The target is a Hedgehog/Intein (Hint) domain-containing protein from Roseobacteraceae.

Target sequence: MLLSHETAFARFTAVTATMAPPAPGLPAGTMLETEAGWSPVEEIRPGTRVATIDGGFCQVIAAHAVPPAPAPLWRIPGGTLGTCSDLLLPEGHFLALNGPDCRHLFGLPTVLAPVAALAGFEGIHRLPARPLPAHSLRFAEEEVVWAQTGARILMPGEAPGRHFQRLDYGQTRALLMLRSGGNLAPDLAA

Starting binder sequence: NRAELEERKRELQKEFNALRREIEARPPNPRGRRPGNDPDDPADRRLDALRSELYEVVEALRRQ

Modelled complex:
Amino acid sequence: MLLSHETAFARFTAVTATMAPPAPGLPAGTMLETEAGWSPVEEIRPGTRVATIDGGFCQVIAAHAVPPAPAPLWRIPGGTLGTCSDLLLPEGHFLALNGPDCRHLFGLPTVLAPVAALAGFEGIHRLPARPLPAHSLRFAEEEVVWAQTGARILMPGEAPGRHFQRLDYGQTRALLMLRSGGNLAPDLAA
Amino acid sequence: NRAELEERKRELQKEFNALRREIEARPPNPRGRRPGNDPDDPADRRLDALRSELYEVVEALRRQ
């Protein structure tokens, strides 16, 4: 029956639209800081204690390989955001930013920026989508961890609570405009 | 050389972990934890310096 099919499709679509997308994984080779030192994400296991920005060392409660899927990929050049080497992030990641300008603009010491909103800042740019081996880590509560030295990456928690303010695209661009002295490259279509 | 880098790594990791544990012993923040991400806190600046130094040693070992 066309009505039954359309009704099932509409209901199925509505359920899909209300579900949160799964957290993106970190590409294999991404170095995270643990109690035992810097470790590639693919070597991290449940029970590993990972350094976090406000919780000390927190245990990973789940770790697994993420099936490769093409998604927009972002390059954060080494030397950007406190990193000492290049960082590759699939679309959907958030990075924590901190500093006095965050306090001035948002009243908060730390805020989360979507990686896509960082486009053009200090050479951050999009790469063609490609499938990469990636790994997902989950904590008891959402945490921000250290990657490639100074990058601060949001990691999901099992608990539904959120501990950090997420900025939208415009709020992120406003912060970056302040940090760049008004010299922020526009979002590049390349 | 590799032996010197391995010794340096062990020393830095020990210092980093000790400082991290000292900070965790401080009174908790409103989230029930102590913030470790304050650019105005000398302990957090020292952690950042150790973090960077450790990463440099690890990368040098990977090139060996």
């Amino acid at each position: 029956m066309l009505l039954s099919h359309e009704t099932a499709f509409a209901r199925f679509t509505a359920v899909t639209a209300t579900m949160a997308p799964p957290a993106p994984g970190l590409p294999a080779g991404t170095m995270l800081e643990t109690e035992a030192g810097w470790s590639p994400v693919e070597e991290i296991r449940p029970g590993t204690r990972v350094a976090t920005i406000d919780g000390g060392f927190c245990q990973v409660i789940a770790a697994h390989a993420v099936p490769p899927a093409p998604a927009p990929l972002w390059r954060i050049p080494g030397g950007t955001l406190g990193t000492c080497s290049d960082l590759l992030l699939p679309e959907g990641h958030f990075l924590a930013l901190n500093g006095p300008d965050c306090r001035h603009l948002f009243g908060l010491p730390t805020v989360l920026a979507p990686v896509a909103a960082l486009a053009g800042f200090e050479g951050i740019h999009r790469l063609p989508a490609r499938p990469l081996p990636a790994h997902s880590l989950r904590f008891a509560e959402e945490e921000v961890v250290w990657a490639q030295t100074g990058a601060r990456i949001l990691m999901p928690g099992e608990a539904p609570g959120r501990h950090f303010q997420r900025l939208d695209y415009g709020q992120t661009r406003a912060l970056l405009m302040l940090r760049s002295g008004g010299n922020l490259a526009p979002d590049l279509a390349a | 050389n590799r032996a010197e880098l391995e010794e340096r790594k062990r020393e830095l990791q020990k210092e980093f972990n000790a400082l991290r544990r000292e900070i965790e012993a401080r009174p908790p923040n409103p989230r029930g934890r102590r913030p470790g991400n304050d650019p105005d806190d000398p302990a957090d600046r020292r952690l950042d310096a150790l973090r960077s130094e450790l990463y440099e040693v690890v990368e040098a070992l990977r090139r060996q």

Every structure and outcome here comes from computational prediction, and none has been measured in an experiment.

## Mutant 1: E24T

Swapping E24 for threonine in the binder's first helix lowers predicted affinity. The glutamate lies against target G56 and hydrogen bonds to the backbone of F57, whereas the mutant cannot be placed reliably. Threonine is uncharged and branches close to the backbone, and either feature may be a drawback here.

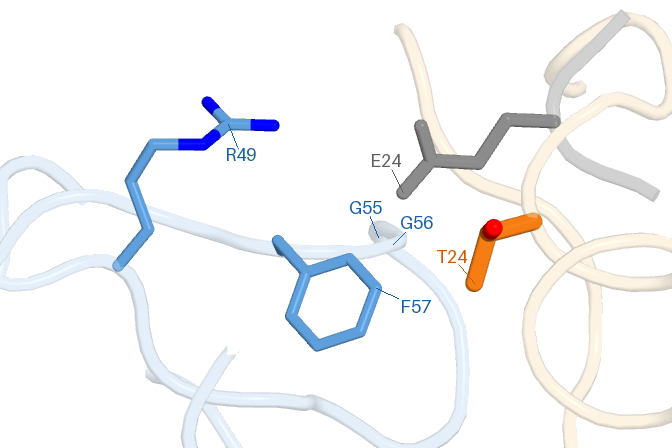
E24T near target G56 and F57, with the old side chain in gray, the new one in orange and target residues in blue. Only one of the repeated predictions is pictured each time, with dashes for its possible hydrogen bonds; some don't hold up in repeat predictions, and the text doesn't count them.

## Mutant 2: Q13E

Q13E, in the same helix, is a poorer predicted binder. Q13 touches target A36 and hydrogen bonds to the backbone of G37; with glutamate, the binding mode is uncertain. The swap removes a hydrogen bond donor and adds negative charge near an acidic stretch of the target, so either could be responsible.

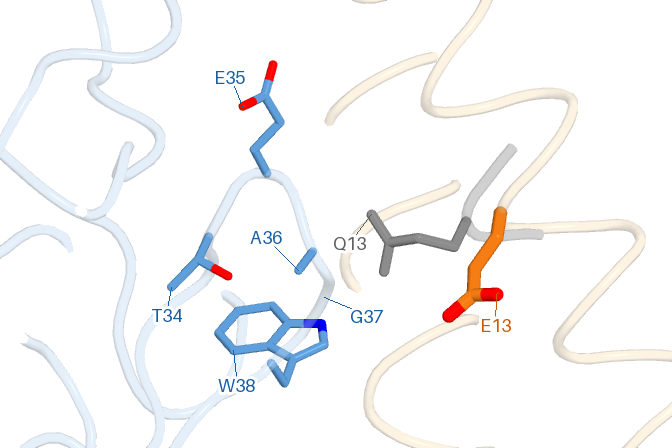
Q13E beside target residues T34 to W38.

## Mutant 3: R51K

Predicted affinity decreases with R51K in the second helix. The arginine forms a salt bridge with target E33 and rests against W38, W146 and T149. Lysine keeps the charge but yields no dependable complex, suggesting that arginine's reach or its flat guanidinium group matters among these tryptophans.

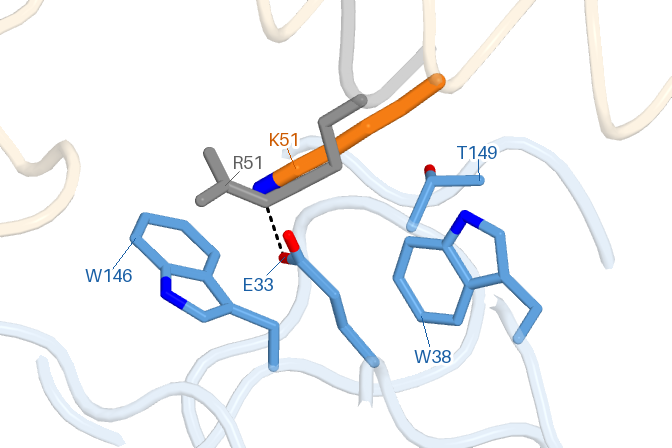
R51K with target E33, W38, W146 and T149.

## Mutant 4: F16R

F16R, in the first helix, leaves predicted affinity about the same. The ring's packing on target E33 and F57 gives way to a salt bridge with E33 and hydrogen bonds to the T34 and E35 backbone. Binder R21 also loses its salt bridge to target E35. Gains and losses appear to cancel, and F16 stays.

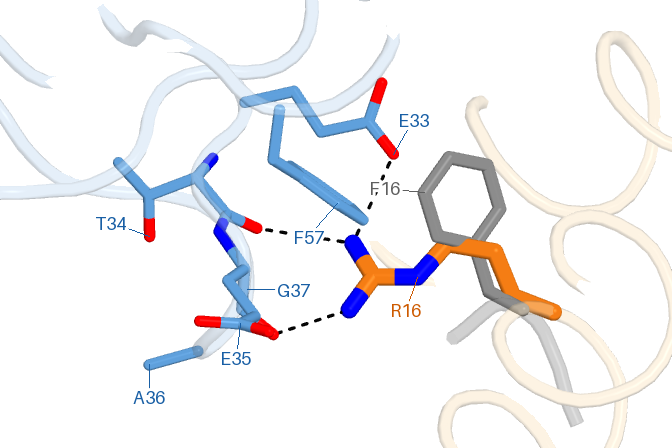
F16R near target E33, T34, E35 and F57.

## Mutant 5: F16I

With F16I, the prediction scores below the starting design, and no convincing arrangement emerges. Isoleucine is hydrophobic, but it probably cannot span target E33 and F57 as the ring does, and it lacks arginine's polar bonds to compensate.

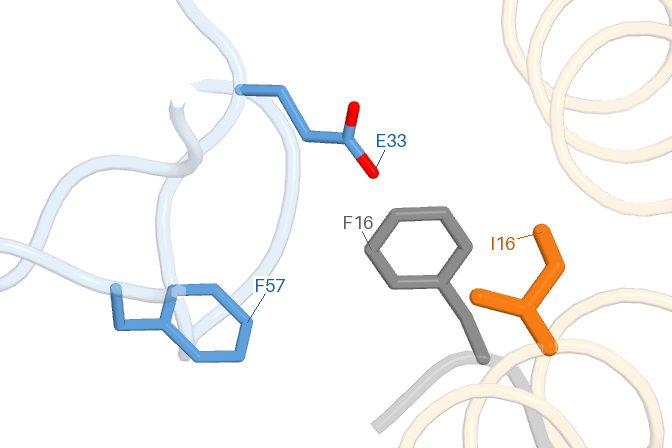
F16I with target E33 and F57.

## Mutant 6: R31M

Predicted affinity is lower for R31M, in the loop between the binder's helices. R31 pairs with target D54 and both touches and hydrogen bonds to H163. The mutant's position is uncertain, but methionine has a long chain without the charge, so the missing polar interactions are a plausible cause.

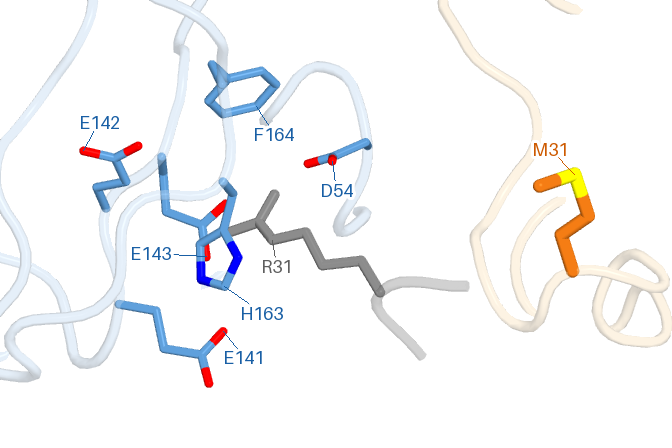
R31M laid onto the earlier design's pose, near target D54 and H163.

## Mutant 7: E24D

E24D makes little difference to predicted affinity. Aspartate only grazes target G56 and loses the hydrogen bond to the F57 backbone, so that bond seems dispensable. The threonine result may instead reflect lost charge or poor helix compatibility. The starting design remains the best design so far.

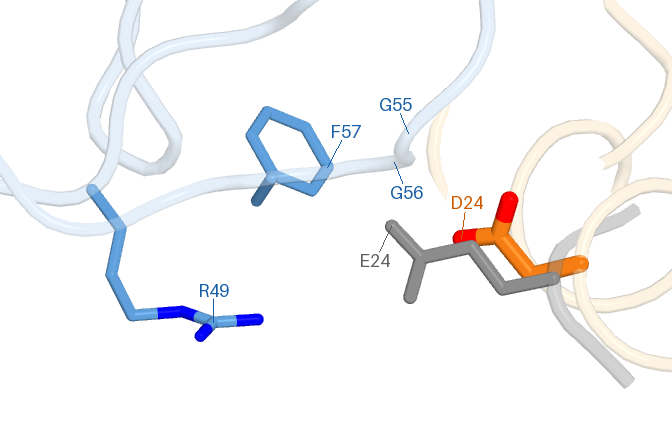
E24D near target R49, G56 and F57.

## Mutant 8: R34E

The loop swap R34E gives a poorer predicted binder. R34 only brushes target D54 and G55, yet its replacement leaves no trustworthy complex. So light a contact explains little, although repulsion between the new glutamate and D54 is a reasonable guess.

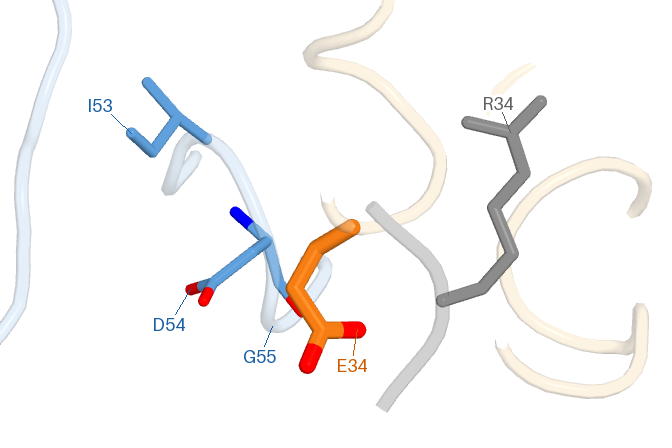
R34E laid onto the earlier design's pose, beside target I53, D54 and G55.

## Mutant 9: R51N

R51N decreases predicted affinity, and the mutant finds no reliable placement. Asparagine is neutral and probably too short to reproduce arginine's contacts with target E33, W38 and W146. Together with the lysine result, this suggests that the site needs both the charge and the shape of arginine.

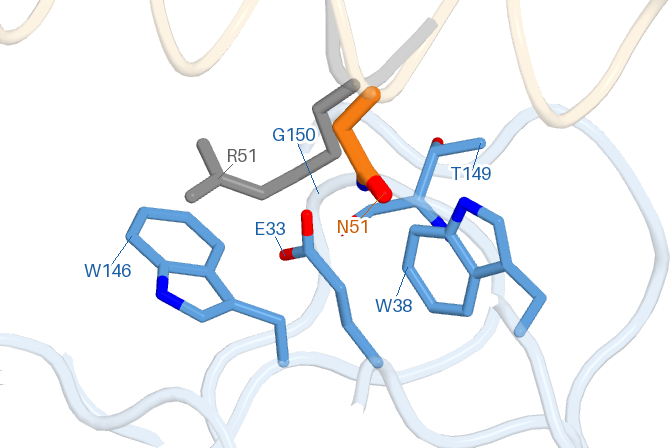
R51N laid onto the earlier design's pose, with target E33, W38, W146 and T149.

## Mutant 10: R20N

Predicted affinity is much higher with R20N, in the first helix. Arginine touches target F57 and hydrogen bonds to the T52 backbone; asparagine gives up that bond and nestles against G56 and F57.

Along the same helix, F16 gains contact with target A51, N17 with F57, and Q13 bonds to the T34 backbone. Binder N37 and Y55 lose hydrogen bonds to target R152 and S85, respectively. The smaller residue may let the helix seat more snugly, outweighing these losses. This mutant becomes the best design so far.

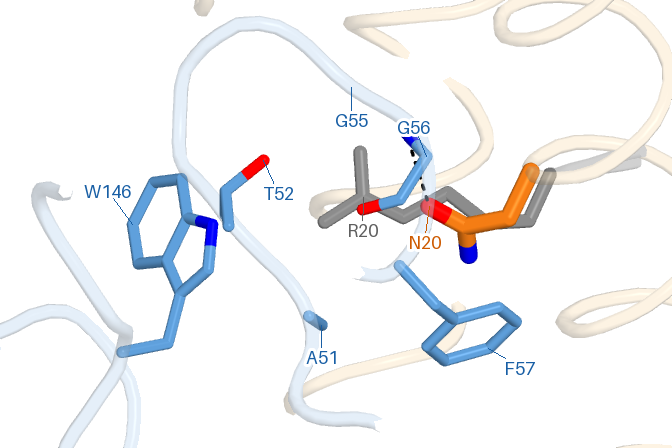
R20N with target A51, T52, G56 and F57.

## Mutant 11: N17V

Adding N17V to the first helix lowers predicted affinity relative to the R20N design. Valine still touches target E35 and F57, but cannot make asparagine's hydrogen bond to the E35 backbone. Packing alone appears insufficient here.

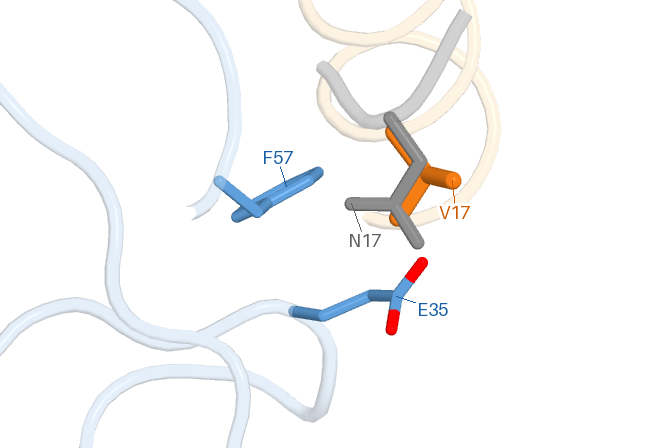
N17V with target E35 and F57.

## Mutant 12: N37H

N37H, in the loop, is a better predicted binder than the R20N design. Histidine keeps the contact with target W146, while backbone hydrogen bonds to target I53 and N98 drop out and binder R62 gains contact with target P40. An imidazole ring may suit the tryptophan surface, though the contacts do not clearly explain the gain. The best design so far now carries R20N and N37H.

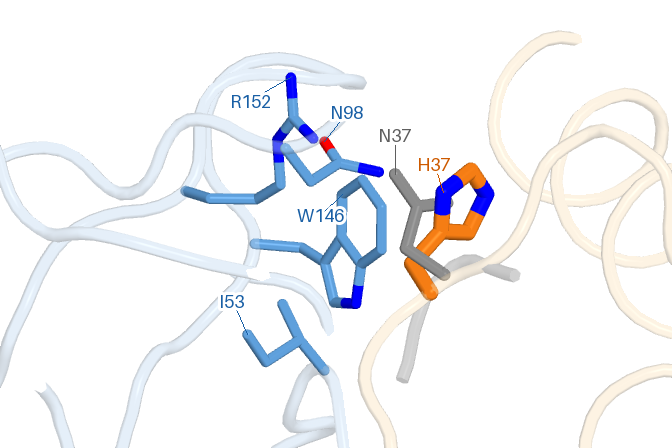
N37H near target I53, N98, W146 and R152.

## Mutant 13: R34E

Made in this new background, R34E causes a large decrease in predicted affinity. R34 now lies more fully against target D54 and G55, and the glutamate mutant again has no well-defined binding mode. Both results fit the idea that negative charge is unwelcome beside D54.

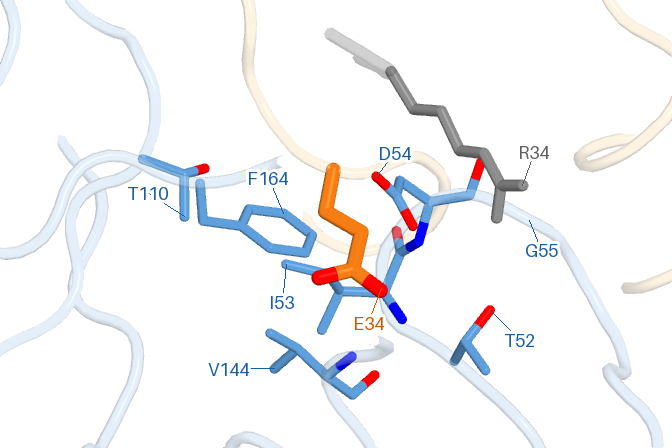
R34E laid onto the earlier design's pose, near target I53, D54 and G55.

## Mutant 14: N17Q

The prediction for N17Q scores far below the best design so far. Glutamine retains the hydrogen bond to the target's E35 backbone but loses contact with F57. Binder Q13 also loses its bond to target T34, and F16 its contact with A51, so the extra methylene may displace the helix. Of the residues tried here, only asparagine supplies both the hydrogen bond and the F57 contact.

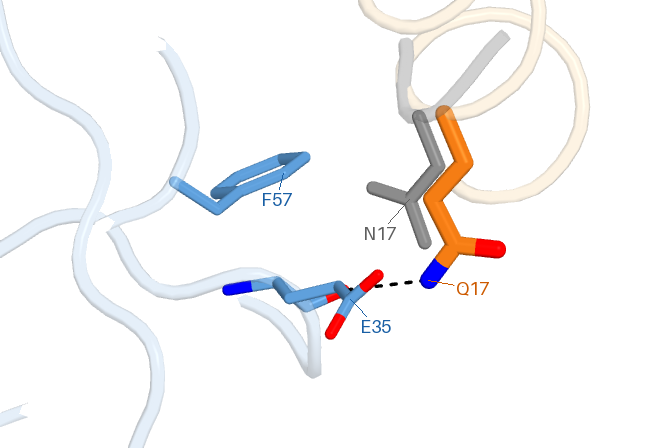
N17Q with target E35 and F57.

## Mutant 15: D41N

Predicted affinity increases with D41N, in the loop. Neither side chain makes lasting contact with the target, so the effect is presumably indirect. Binder N20 gains a hydrogen bond to the target's G56 backbone, R21 reaches F57, and I23 meets D54. Removing a negative charge may reshape the loop or ease repulsion from the acidic target surface. D41N joins R20N and N37H in the best design so far.

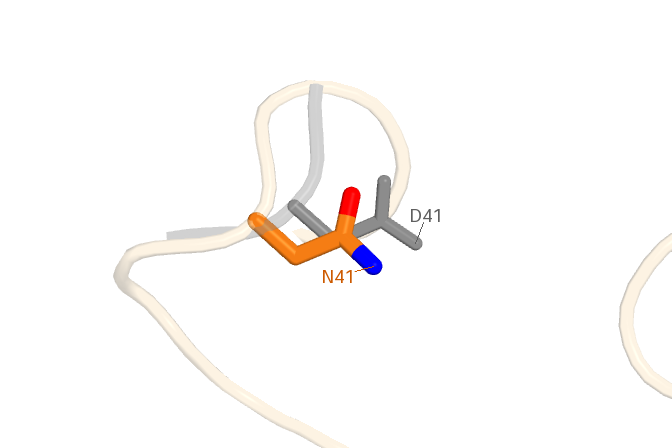
D41N, with no target residue close enough to be drawn.

## Mutant 16: Y55F

Predicted affinity is essentially unchanged by Y55F, in the second helix. Both rings sit against target M31, W38, C84, Q148 and T149. The tyrosine's initial hydrogen bonds to target S85 and Q148 are already absent in this background, which suggests that the ring does the work. Y55 is retained.

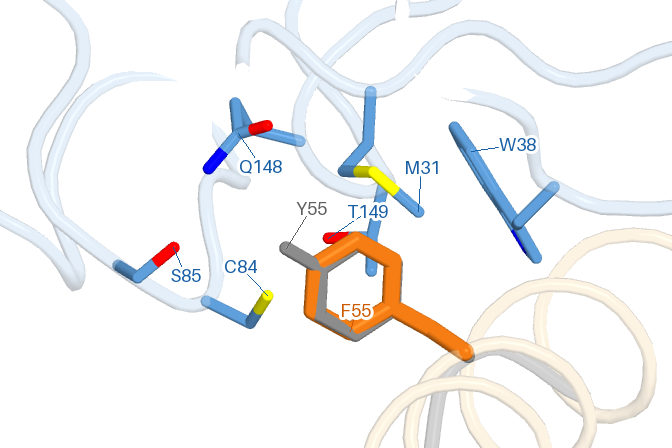
Y55F among target M31, W38, C84, S85, Q148 and T149.

## Mutant 17: F16Y

F16Y is a much poorer predicted binder. Tyrosine hydrogen bonds to target E33 and still touches F57, but loses contact with A51. Binder Q13 and N17 lose their bonds to the target's T34 and E35 backbone, and renewed hydrogen bonds from Y55 do not compensate. Since arginine was tolerated in the starting design, the trouble is probably less polarity itself than a hydroxyl on a rigid ring shifting the helix.

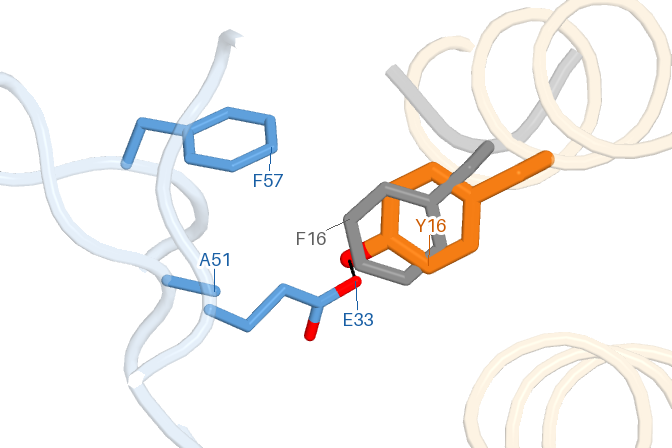
F16Y with target E33, A51 and F57.

## What the target wants

The best design overall carries R20N, N37H and D41N. Its predicted affinity is much higher than that of the starting design, and its interface is modelled with confidence.

Final binder sequence: NRAELEERKRELQKEFNALNREIEARPPNPRGRRPGHDPDNPADRRLDALRSELYEVVEALRRQ

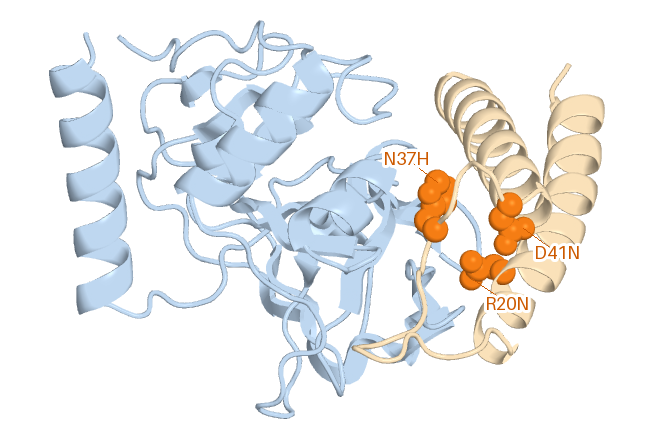
The final complex, with the target in pale blue, the binder in pale orange and side chains that differ from the start as orange spheres.

Along the first helix, the predictions favor a close fit to target G56 and F57, with hydrogen bonds to the backbone around T34 and E35. That means neutral glutamine at binder position 13, phenylalanine at 16, compact asparagines at 17 and 20, and an acidic residue at 24. Arginine at 16 was a neutral alternative in the starting design.

In the second helix, they favor arginine at 51, paired with target E33 beside W38 and W146, and an aromatic ring at 55, with or without a hydroxyl. In the loop, they favor arginines at 31 and 34, histidine at 37 against target W146, and neutral asparagine at 41. Binder R33 forms salt bridges with target D54 and E143, but was never swapped.

The predictions argue against negative charge at 13 or 34, shortening R51, and the β-branched residues tried at 16, 17 and 24. Even a small extension, as in N17Q or F16Y, can sharply lower predicted affinity, apparently by disturbing the contacts of neighboring residues.